The target is an S1-like RNA binding domain-containing protein from Eutheria.

Target sequence: CPRGLLRFYDSKLNTVQGVVTRFCDDYGLINELIYFTNDIVTDNVLLNVGQKVTAVVKDDKTSHGLKAIKVDAFVDNRGSRPSISGSKILIGYITSLTKGGGFINKTTYFSLNVVCKAVLGFEPYKGDWVEADYSVKPGTSKLNIISVKPMNCRHVDKVCITSFYERSGVLDDTVFFTLDSLKISDGYIPQKLDVVNVVMVKSIQSWYIWRALSMT

Starting minibinder sequence: DDDDDDDAVDAANAELIRDLQEFYARIQRRLDRVLRSGDVDRDRLRSILGLARFMATIIAEALAQSDNPQLQALARKFQKLARFVERLLRKLQ

Here is the predicted structure of the unmutated complex.
């Protein structure tokens, strides 16, 4: 089974705050998208799934994924606290999309230009849970959204298509997908009982809470 | 001191809280209808309870990542709902 085909075209180093979504002896994932090996974790601290971290991330144009080259446990300590220089975080979901952006929590506008799409292949869809870095414009009650990323992304291998009709389906009875927003290899036509590797994001889709971004 | 910053964040979070409180109420109403039904279809009941547990768990995980105390309190409310549904599922086995 071929590996995921997510391509990244941003070659710059980026510092990303995220959540460990997988952590085992060999490797970990941040936000289900950013691969790291345990040897680059600062001070070899044991990380837990759900723990917030700061990662320095390098795009490799020859690979299918984003790789962290440094991971720091997110530490709320005295003296060396960088929280003053860091962005504040808004948690929410995308309630609507417009041609050039969208709204988080009905009222908070964001531009598509601040969505981390080159790194993750993430294209926002209504219902997606996101973390948004923001600042507040002085003298206003408006949030200035600086960046938007999916809250939780998971890469899961060997997932079965358990239903498929017309343009929509479900993986393992729990993950919604629609051809309207799904990235698949040219020529592949999803069929019930196919076993695929998926990247998925946390998303409110009727009674489903995950949406597949891609299938391979 | 910068109450403007807190007010803007509080307003954005209030919309999320309101939406999720309505979502919680929708789950509760569906559970109430299913549990009070005279038609005890175990497979259907198990499926509805399973979805409710899964949904409550994932929403709780998302909310727990926020620093906002009201969102954290709502996360615990969804966690309690998930645990309640889990106990019901165990009783059906």
């Amino acid at each position: 089974c071929p590996r995921g085909l997510l391509r990244f075209y941003d070659s710059k180093l980026n510092t990303v705050q995220g959540v460990v979504t997988r952590f085992c002896d060999d490797y970990g994932l941040i936000n289900e998208l950013i691969y790291f090996t345990n040897d680059i974790v600062t001070d070899n601290v044991l990380l837990n799934v759900g723990q917030k971290v700061t990662a320095v991330v390098k795009d490799d144009k020859t690979s299918h994924g984003l790789k962290a080259i440094k991971v720091d446990a997110f530490v709320d300590n005295r003296g060396s606290r960088p929280s003053i220089s860091g962005s504040k975080i808004l948690i929410g979901y995308i309630t609507s999309l417009t041609k050039g952006g969208g709204f988080i929590n009905k009222t908070t506008y964001f531009s598509l230009n601040v969505v981390c799409k080159a790194v993750l292949g993430f294209e926002p869809y209504k219902g997606d849970w996101v973390e948004a870095d923001y600042s507040v414009k002085p003298g206003t009650s408006k949030l200035n959204i600086i960046s938007v990323k999916p809250m939780n992304c998971r890469h899961v291998d060997k997932v079965c298509i358990t239903s498929f009709y017309e343009r929509s389906g479900v993986l393992d009875d729990t993950v919604f997908f629609t051809l309207d927003s799904l990235k698949i290899s040219d020529g592949y036509i999803p069929q019930k009982l196919d076993v695929v590797n998926v990247v998925m994001v946390k998303s409110i889709q009727s009674w489903y809470i995950w949406r597949a971004l891609s299938m391979t | 001191d910068d109450d403007d910053d807190d007010d803007a964040v509080d307003a954005a979070n209030a919309e999320l809280i309101r939406d999720l409180q309505e979502f919680y109420a929708r789950i509760q109403r569906r559970l109430d209808r299913v549990l009070r039904s005279g038609d005890v279809d175990r497979d259907r009941l198990r499926s509805i309870l399973g979805l409710a547990r899964f949904m409550a768990t994932i929403i709780a995980e998302a909310l727990a990542q926020s620093d906002n105390p009201q969102l954290q309190a709502l996360a615990r409310k969804f966690q309690k709902l998930a645990r309640f549904v889990e106990r019901l599922l165990r009783k059906l086995q």

Every structure and binding outcome here is a computational prediction, and none comes from a laboratory measurement.

## N13H and R18M

In the binder's first helix, Asn13 grazes the target's Leu90, and Arg18 has no lasting contact. Do N13H and R18M together improve on the starting design's binding?

No, predicted binding declines sharply, and the starting design stays. The variant cannot be placed reliably on the target, so contacts offer no explanation, and neither mutation can be blamed alone.

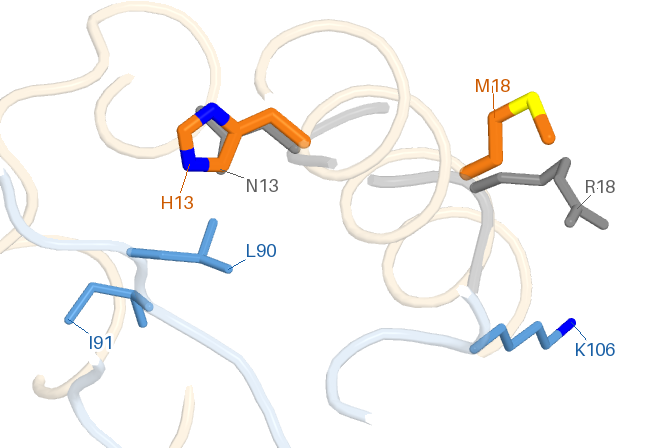
N13H and R18M are overlaid on the earlier pose near target Leu90, Ile91 and Lys106, with old side chains gray, new ones orange and target residues blue. The close-ups each come from a single predicted structure, whose polar contacts are dashed; the description keeps to bonds found in a majority of the models.

## L16V

Is binding impaired by L16V, which shortens a first-helix leucine lying against the target's Gly92, Tyr93, Asn105 and Trp129?

Yes, it is predicted to be severely impaired, and the mutation is dropped. No trustworthy bound structure emerges. Valine may be too short to fill this patch, and its branching near the backbone suits a helix less well.

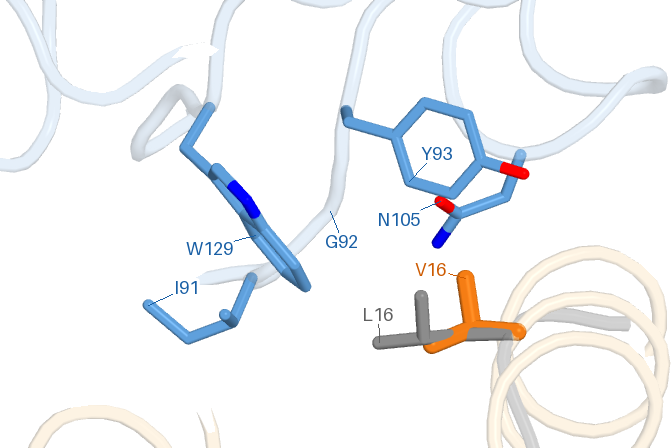
L16V is overlaid on the earlier pose beside target Gly92, Tyr93, Asn105 and Trp129.

## D4E and A62Q

Binder Asp4 skims the target's Val136, Gly139 and Thr140, while Ala62, in the binder's second helix, rests on target Trp129 and Met151. Does pairing D4E with A62Q hurt or help binding?

Neither, by prediction, so the pair is not kept. The binder shifts, its Glu4 finds no stable partner, and its Gln62 adds target Lys202. Extra reach with a polar side chain apparently brings little.

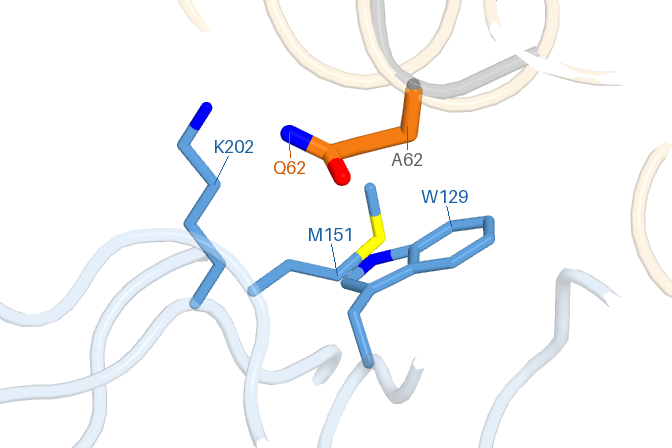
A62Q is shown with target Trp129, Met151 and Lys202, the old binder overlaid on the new pose.

## D19Y

Asp19, in the first helix, hydrogen-bonds to the target's Tyr93 and forms a salt bridge with its Lys106. Is there any binding penalty from D19Y?

None is predicted, and no bonus either, so aspartate stays. The tyrosine lies against target Tyr93 and Ile204, while binder Glu15 picks up target Lys106. The new packing may offset the lost polar bonds.

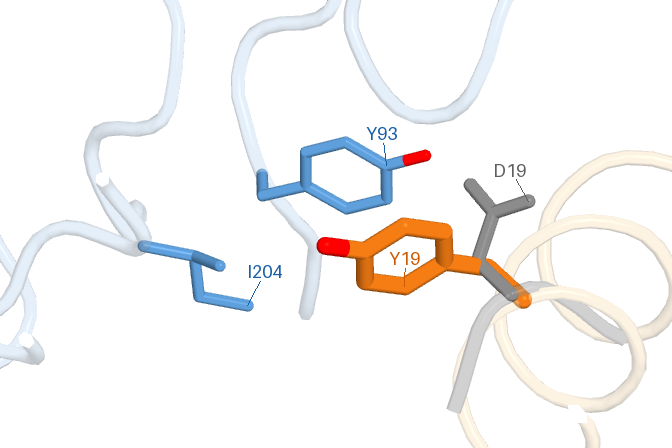
D19Y is shown with target Tyr93 and Ile204, the old binder overlaid on the new pose.

## F54N and A60G

In the second helix, Phe54 only brushes target Ile209, and Ala60 makes no consistent contact. Is the variant with F54N and A60G a stronger binder?

Yes, it is predicted to be stronger and becomes the best design so far. The new asparagine settles against target Ile209, while the glycine has no regular partner. The pose shifts, with binder Leu16 leaving target Gly92 and Trp129, and binder Leu20 also leaving that tryptophan. Removing a bulky ring may let the helix seat better, but the mutations' effects cannot be separated.

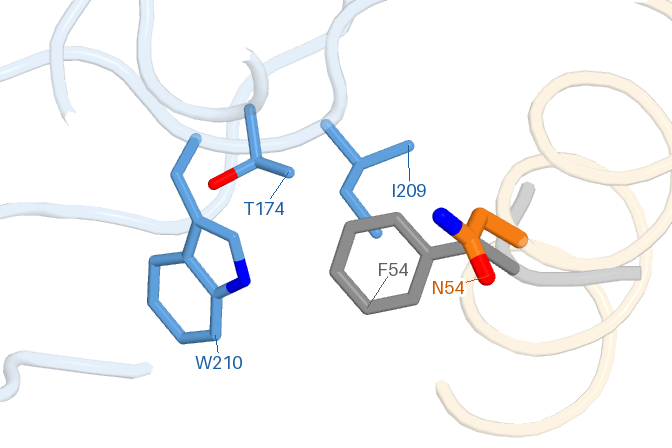
F54N is shown near target Thr174, Ile209 and Trp210.

## R30N and A52M

Binder Arg30 leans on the target's Trp207, which binder Ala52 just reaches. Compared with the best design so far, do R30N and A52M improve binding?

No, computed binding is on a par, and both are left behind. The asparagine only grazes the tryptophan, and the methionine holds no contact, suggesting that the arginine's packing is dispensable.

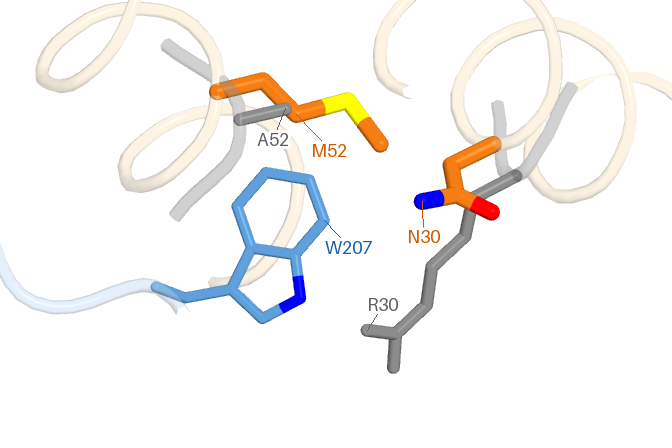
R30N and A52M are shown beside target Trp207.

## D4L

Binder Asp4 now has no persistent contact with the target. Is binding impaired by D4L?

No, modelled binding is preserved, though without a gain the mutation is not adopted. Leucine meets Gly139 and Thr140 in a target loop, probably too peripheral a spot to reward a hydrophobic group.

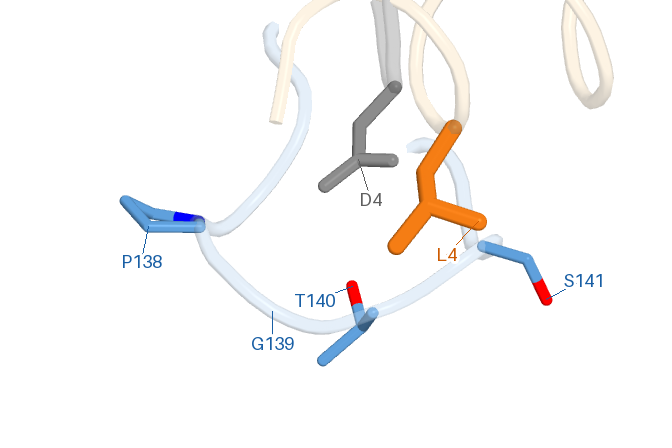
D4L is shown by the target loop from Pro138 to Ser141.

## L16F and R30M

Binder Leu16 touches target Tyr93 and Asn105, and binder Arg30 touches target Trp207. Do L16F and R30M together hurt or help?

They hurt predicted binding and are discarded. Methionine keeps the tryptophan contact, and phenylalanine adds target Ile91, Gly92 and Trp129. However, binder Glu15 loses target Thr107, and binder Gln65 loses target Met151. The larger ring may push other parts of the interface apart, although R30M could share the blame.

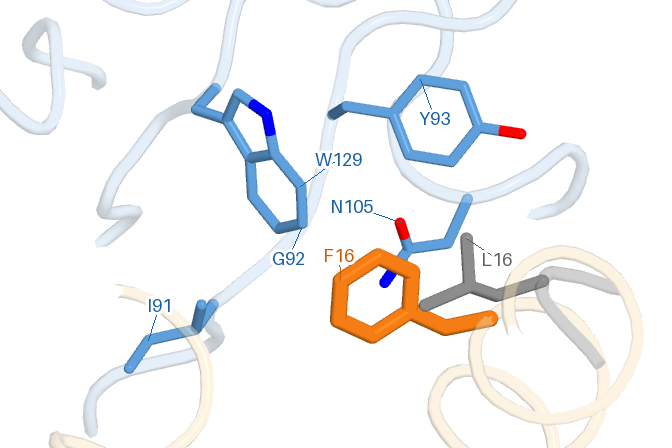
L16F is shown among target Ile91, Gly92, Tyr93, Asn105 and Trp129.

## D5A

Is there any binding penalty from D5A, given that binder Asp5 forms a salt bridge with the target's Lys88 and sits against its Val136?

The prediction shows neither penalty nor bonus, and aspartate remains. Alanine keeps the valine contact, the pose shifts, and binder Leu16 regains target Trp129. The salt bridge may be worth little, or the regained packing may compensate.

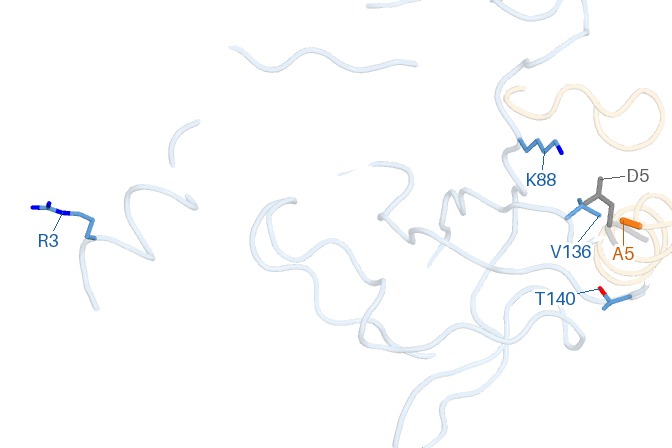
D5A is shown with target Arg3, Lys88, Val136 and Thr140.

## M55K

Met55, in the second helix, nestles against the target's Trp207 and Ile209. Is the M55K variant a stronger binder?

No, it is expected to be weaker, so methionine stays. Lysine keeps the tryptophan contact and hydrogen-bonds to the backbone of target Ser206, but loses the isoleucine. That bond probably cannot repay the cost of putting a charge on a hydrophobic patch.

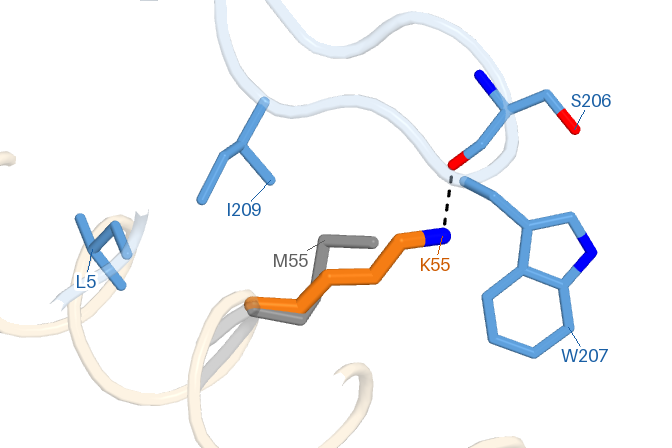
M55K is shown with target Ser206, Trp207 and Ile209, the old binder overlaid on the new pose.

## D4F

Does D4F, which replaces the binder's unengaged Asp4 with an aromatic residue, improve on the best design so far?

No, predicted binding is about level, and the mutation is set aside. The ring finds no lasting hold either. Together with the glutamate and leucine variants, this suggests that position 4 contributes little.

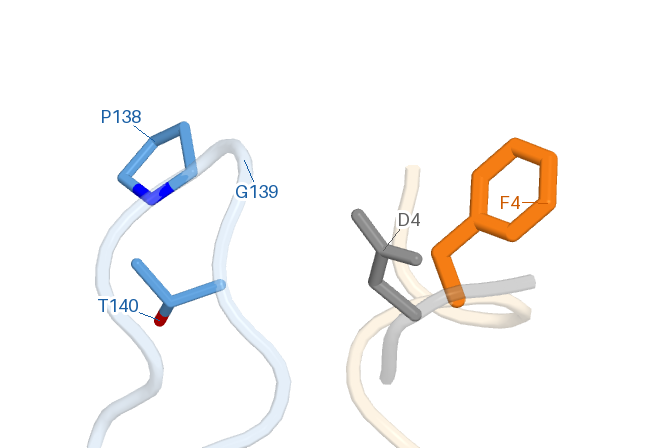
D4F is shown near target Pro138, Gly139 and Thr140.

## A62I

Binder Ala62 offers only a methyl group to the target's Trp129 and Met151. Is binding impaired by A62I?

Not at all; predicted binding is greatly enhanced, and this becomes the best design so far. Isoleucine keeps those partners and reaches target Lys202. Binder Leu16 and Leu20 return to target Trp129, and binder Asp19 adds packing against target Tyr93, while binder Leu51 and Gln65 loosen from target Trp207 and Met151, respectively.

Glutamine reaches the same target residues without a gain, albeit in an earlier design and alongside D4E. The likely advantage is therefore isoleucine's hydrophobic bulk and shape, rather than reach alone.

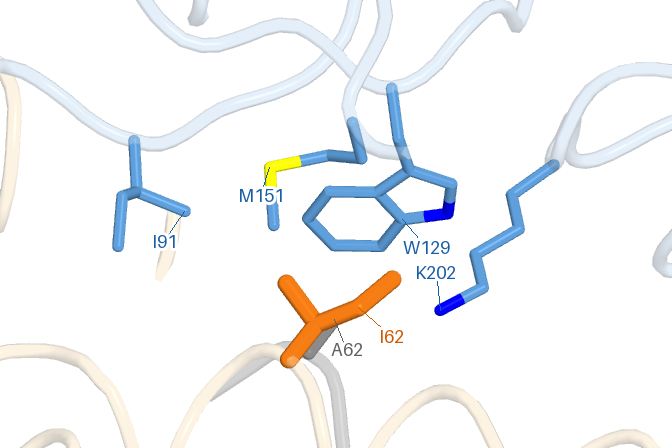
A62I is shown among target Ile91, Trp129, Met151 and Lys202.

## I58M

A helical turn away, binder Ile58 rests against the target's Lys202, Ile209 and Trp210. Does I58M hurt or help?

It is predicted to do neither, and isoleucine is retained. Methionine trades target Trp210 for Trp129. Among other adjustments, binder Glu15 gains target Asn105 and binder Ile59 loses target Ile209. The site seems to accept either hydrophobic shape.

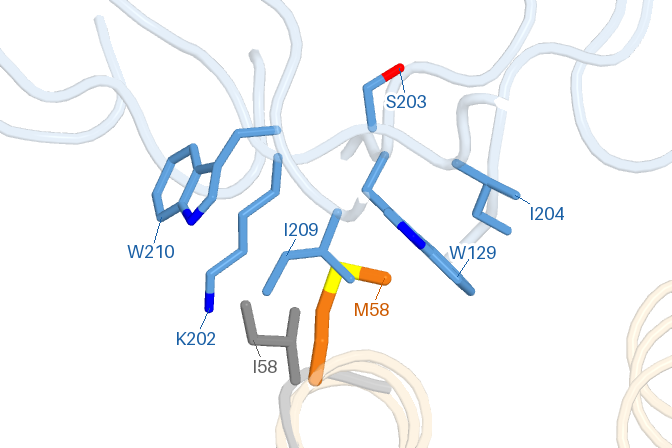
I58M is shown with target Trp129, Lys202, Ile209 and Trp210.

## A12S

Is there any binding penalty from A12S, at the spot where the first helix's Ala12 meets target Leu90?

None is computed, nor any bonus, so alanine stays. Serine exchanges that packing for hydrogen bonds to target Asn105 and Thr108. These may only repay the lost contact and the cost of taking the hydroxyl out of water.

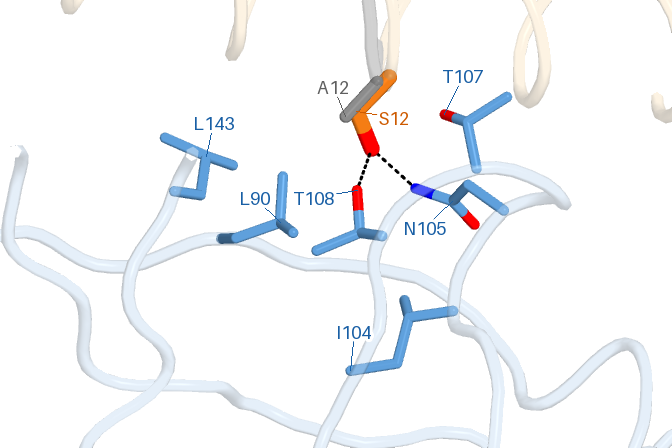
A12S is shown with target Leu90, Asn105 and Thr108.

## Q65R

Gln65, at the end of the second helix, lightly touches the target's Ile91 and Met151. Is the Q65R variant a stronger binder?

No, it is predicted to bind about as well and is not carried forward. Arginine forms a salt bridge with target Glu131 and lies along the methionine, while binder Ala8 loses target Ser141. Competition from water may limit the value of the charge pair.

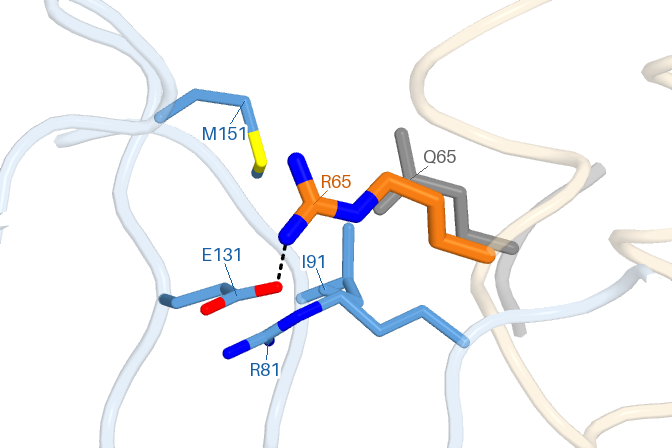
Q65R is shown with target Ile91, Glu131 and Met151.

## Q65R and Q93N

Binder Gln65 still skims target Ile91 and Met151, and the binder's terminal Gln93 has no regular contact. Does combining Q65R with Q93N improve on the best design so far?

No, modelled binding is comparable, and neither is kept. The arginine again pairs with target Glu131 but sits near the like charge of target Arg81, which may cancel the benefit. The asparagine stays unengaged. Binder Asp5 loses its salt bridge to target Lys88, and binder Ala8 loses target Ser141.

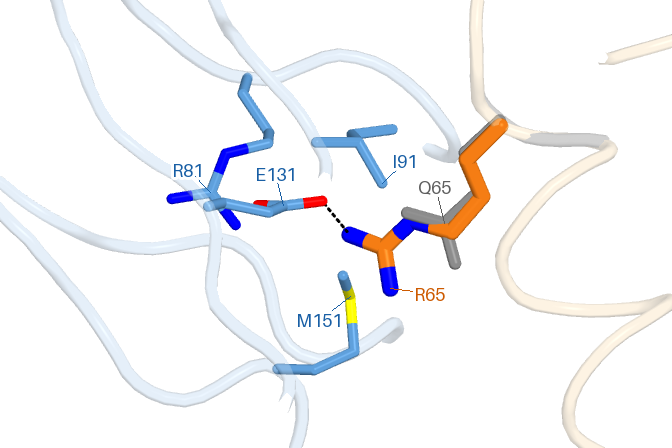
Q65R is shown near target Arg81, Ile91, Glu131 and Met151.

## What does this target want from a binder?

The best design overall carries F54N, A60G and A62I, and is predicted to bind far better than the start, with a confidently modelled interface.

Final sequence: DDDDDDDAVDAANAELIRDLQEFYARIQRRLDRVLRSGDVDRDRLRSILGLARNMATIIGEILAQSDNPQLQALARKFQKLARFVERLLRKLQ

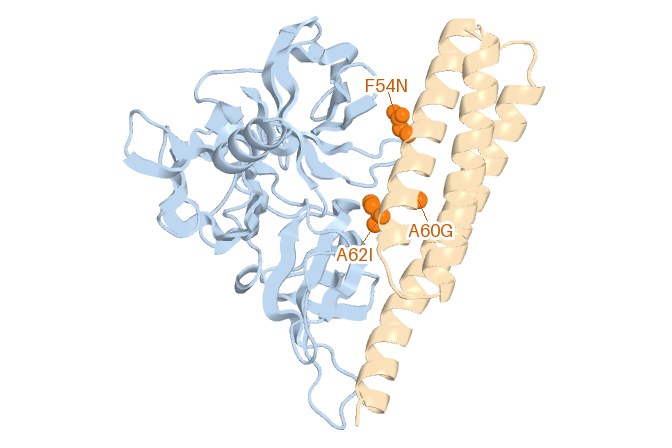
The whole final complex shows the target in pale blue and the binder in pale orange, with side chains that differ from the start as orange spheres.

The predictions favor well-fitted hydrophobic side chains on two binder helices. The clearest preferences are isoleucine at 62, against target Trp129, Met151 and Lys202; leucine at 16, against target Tyr93, Asn105 and Trp129; and methionine at 55, against the target loop of Trp207, Tyr208 and Ile209. Binder Asn54 and Gly60 are favored as a pair, with their separate roles unknown.

Other binder positions appear tolerant: 58 takes isoleucine or methionine, 12 takes alanine or serine, and 19 takes aspartate or tyrosine. Hydrophobic groups at 4 and a salt bridge from 65 bring no predicted gain. The predictions argue against shrinking position 16 to valine, combining phenylalanine there with R30M, putting lysine at 55, or pairing N13H with R18M.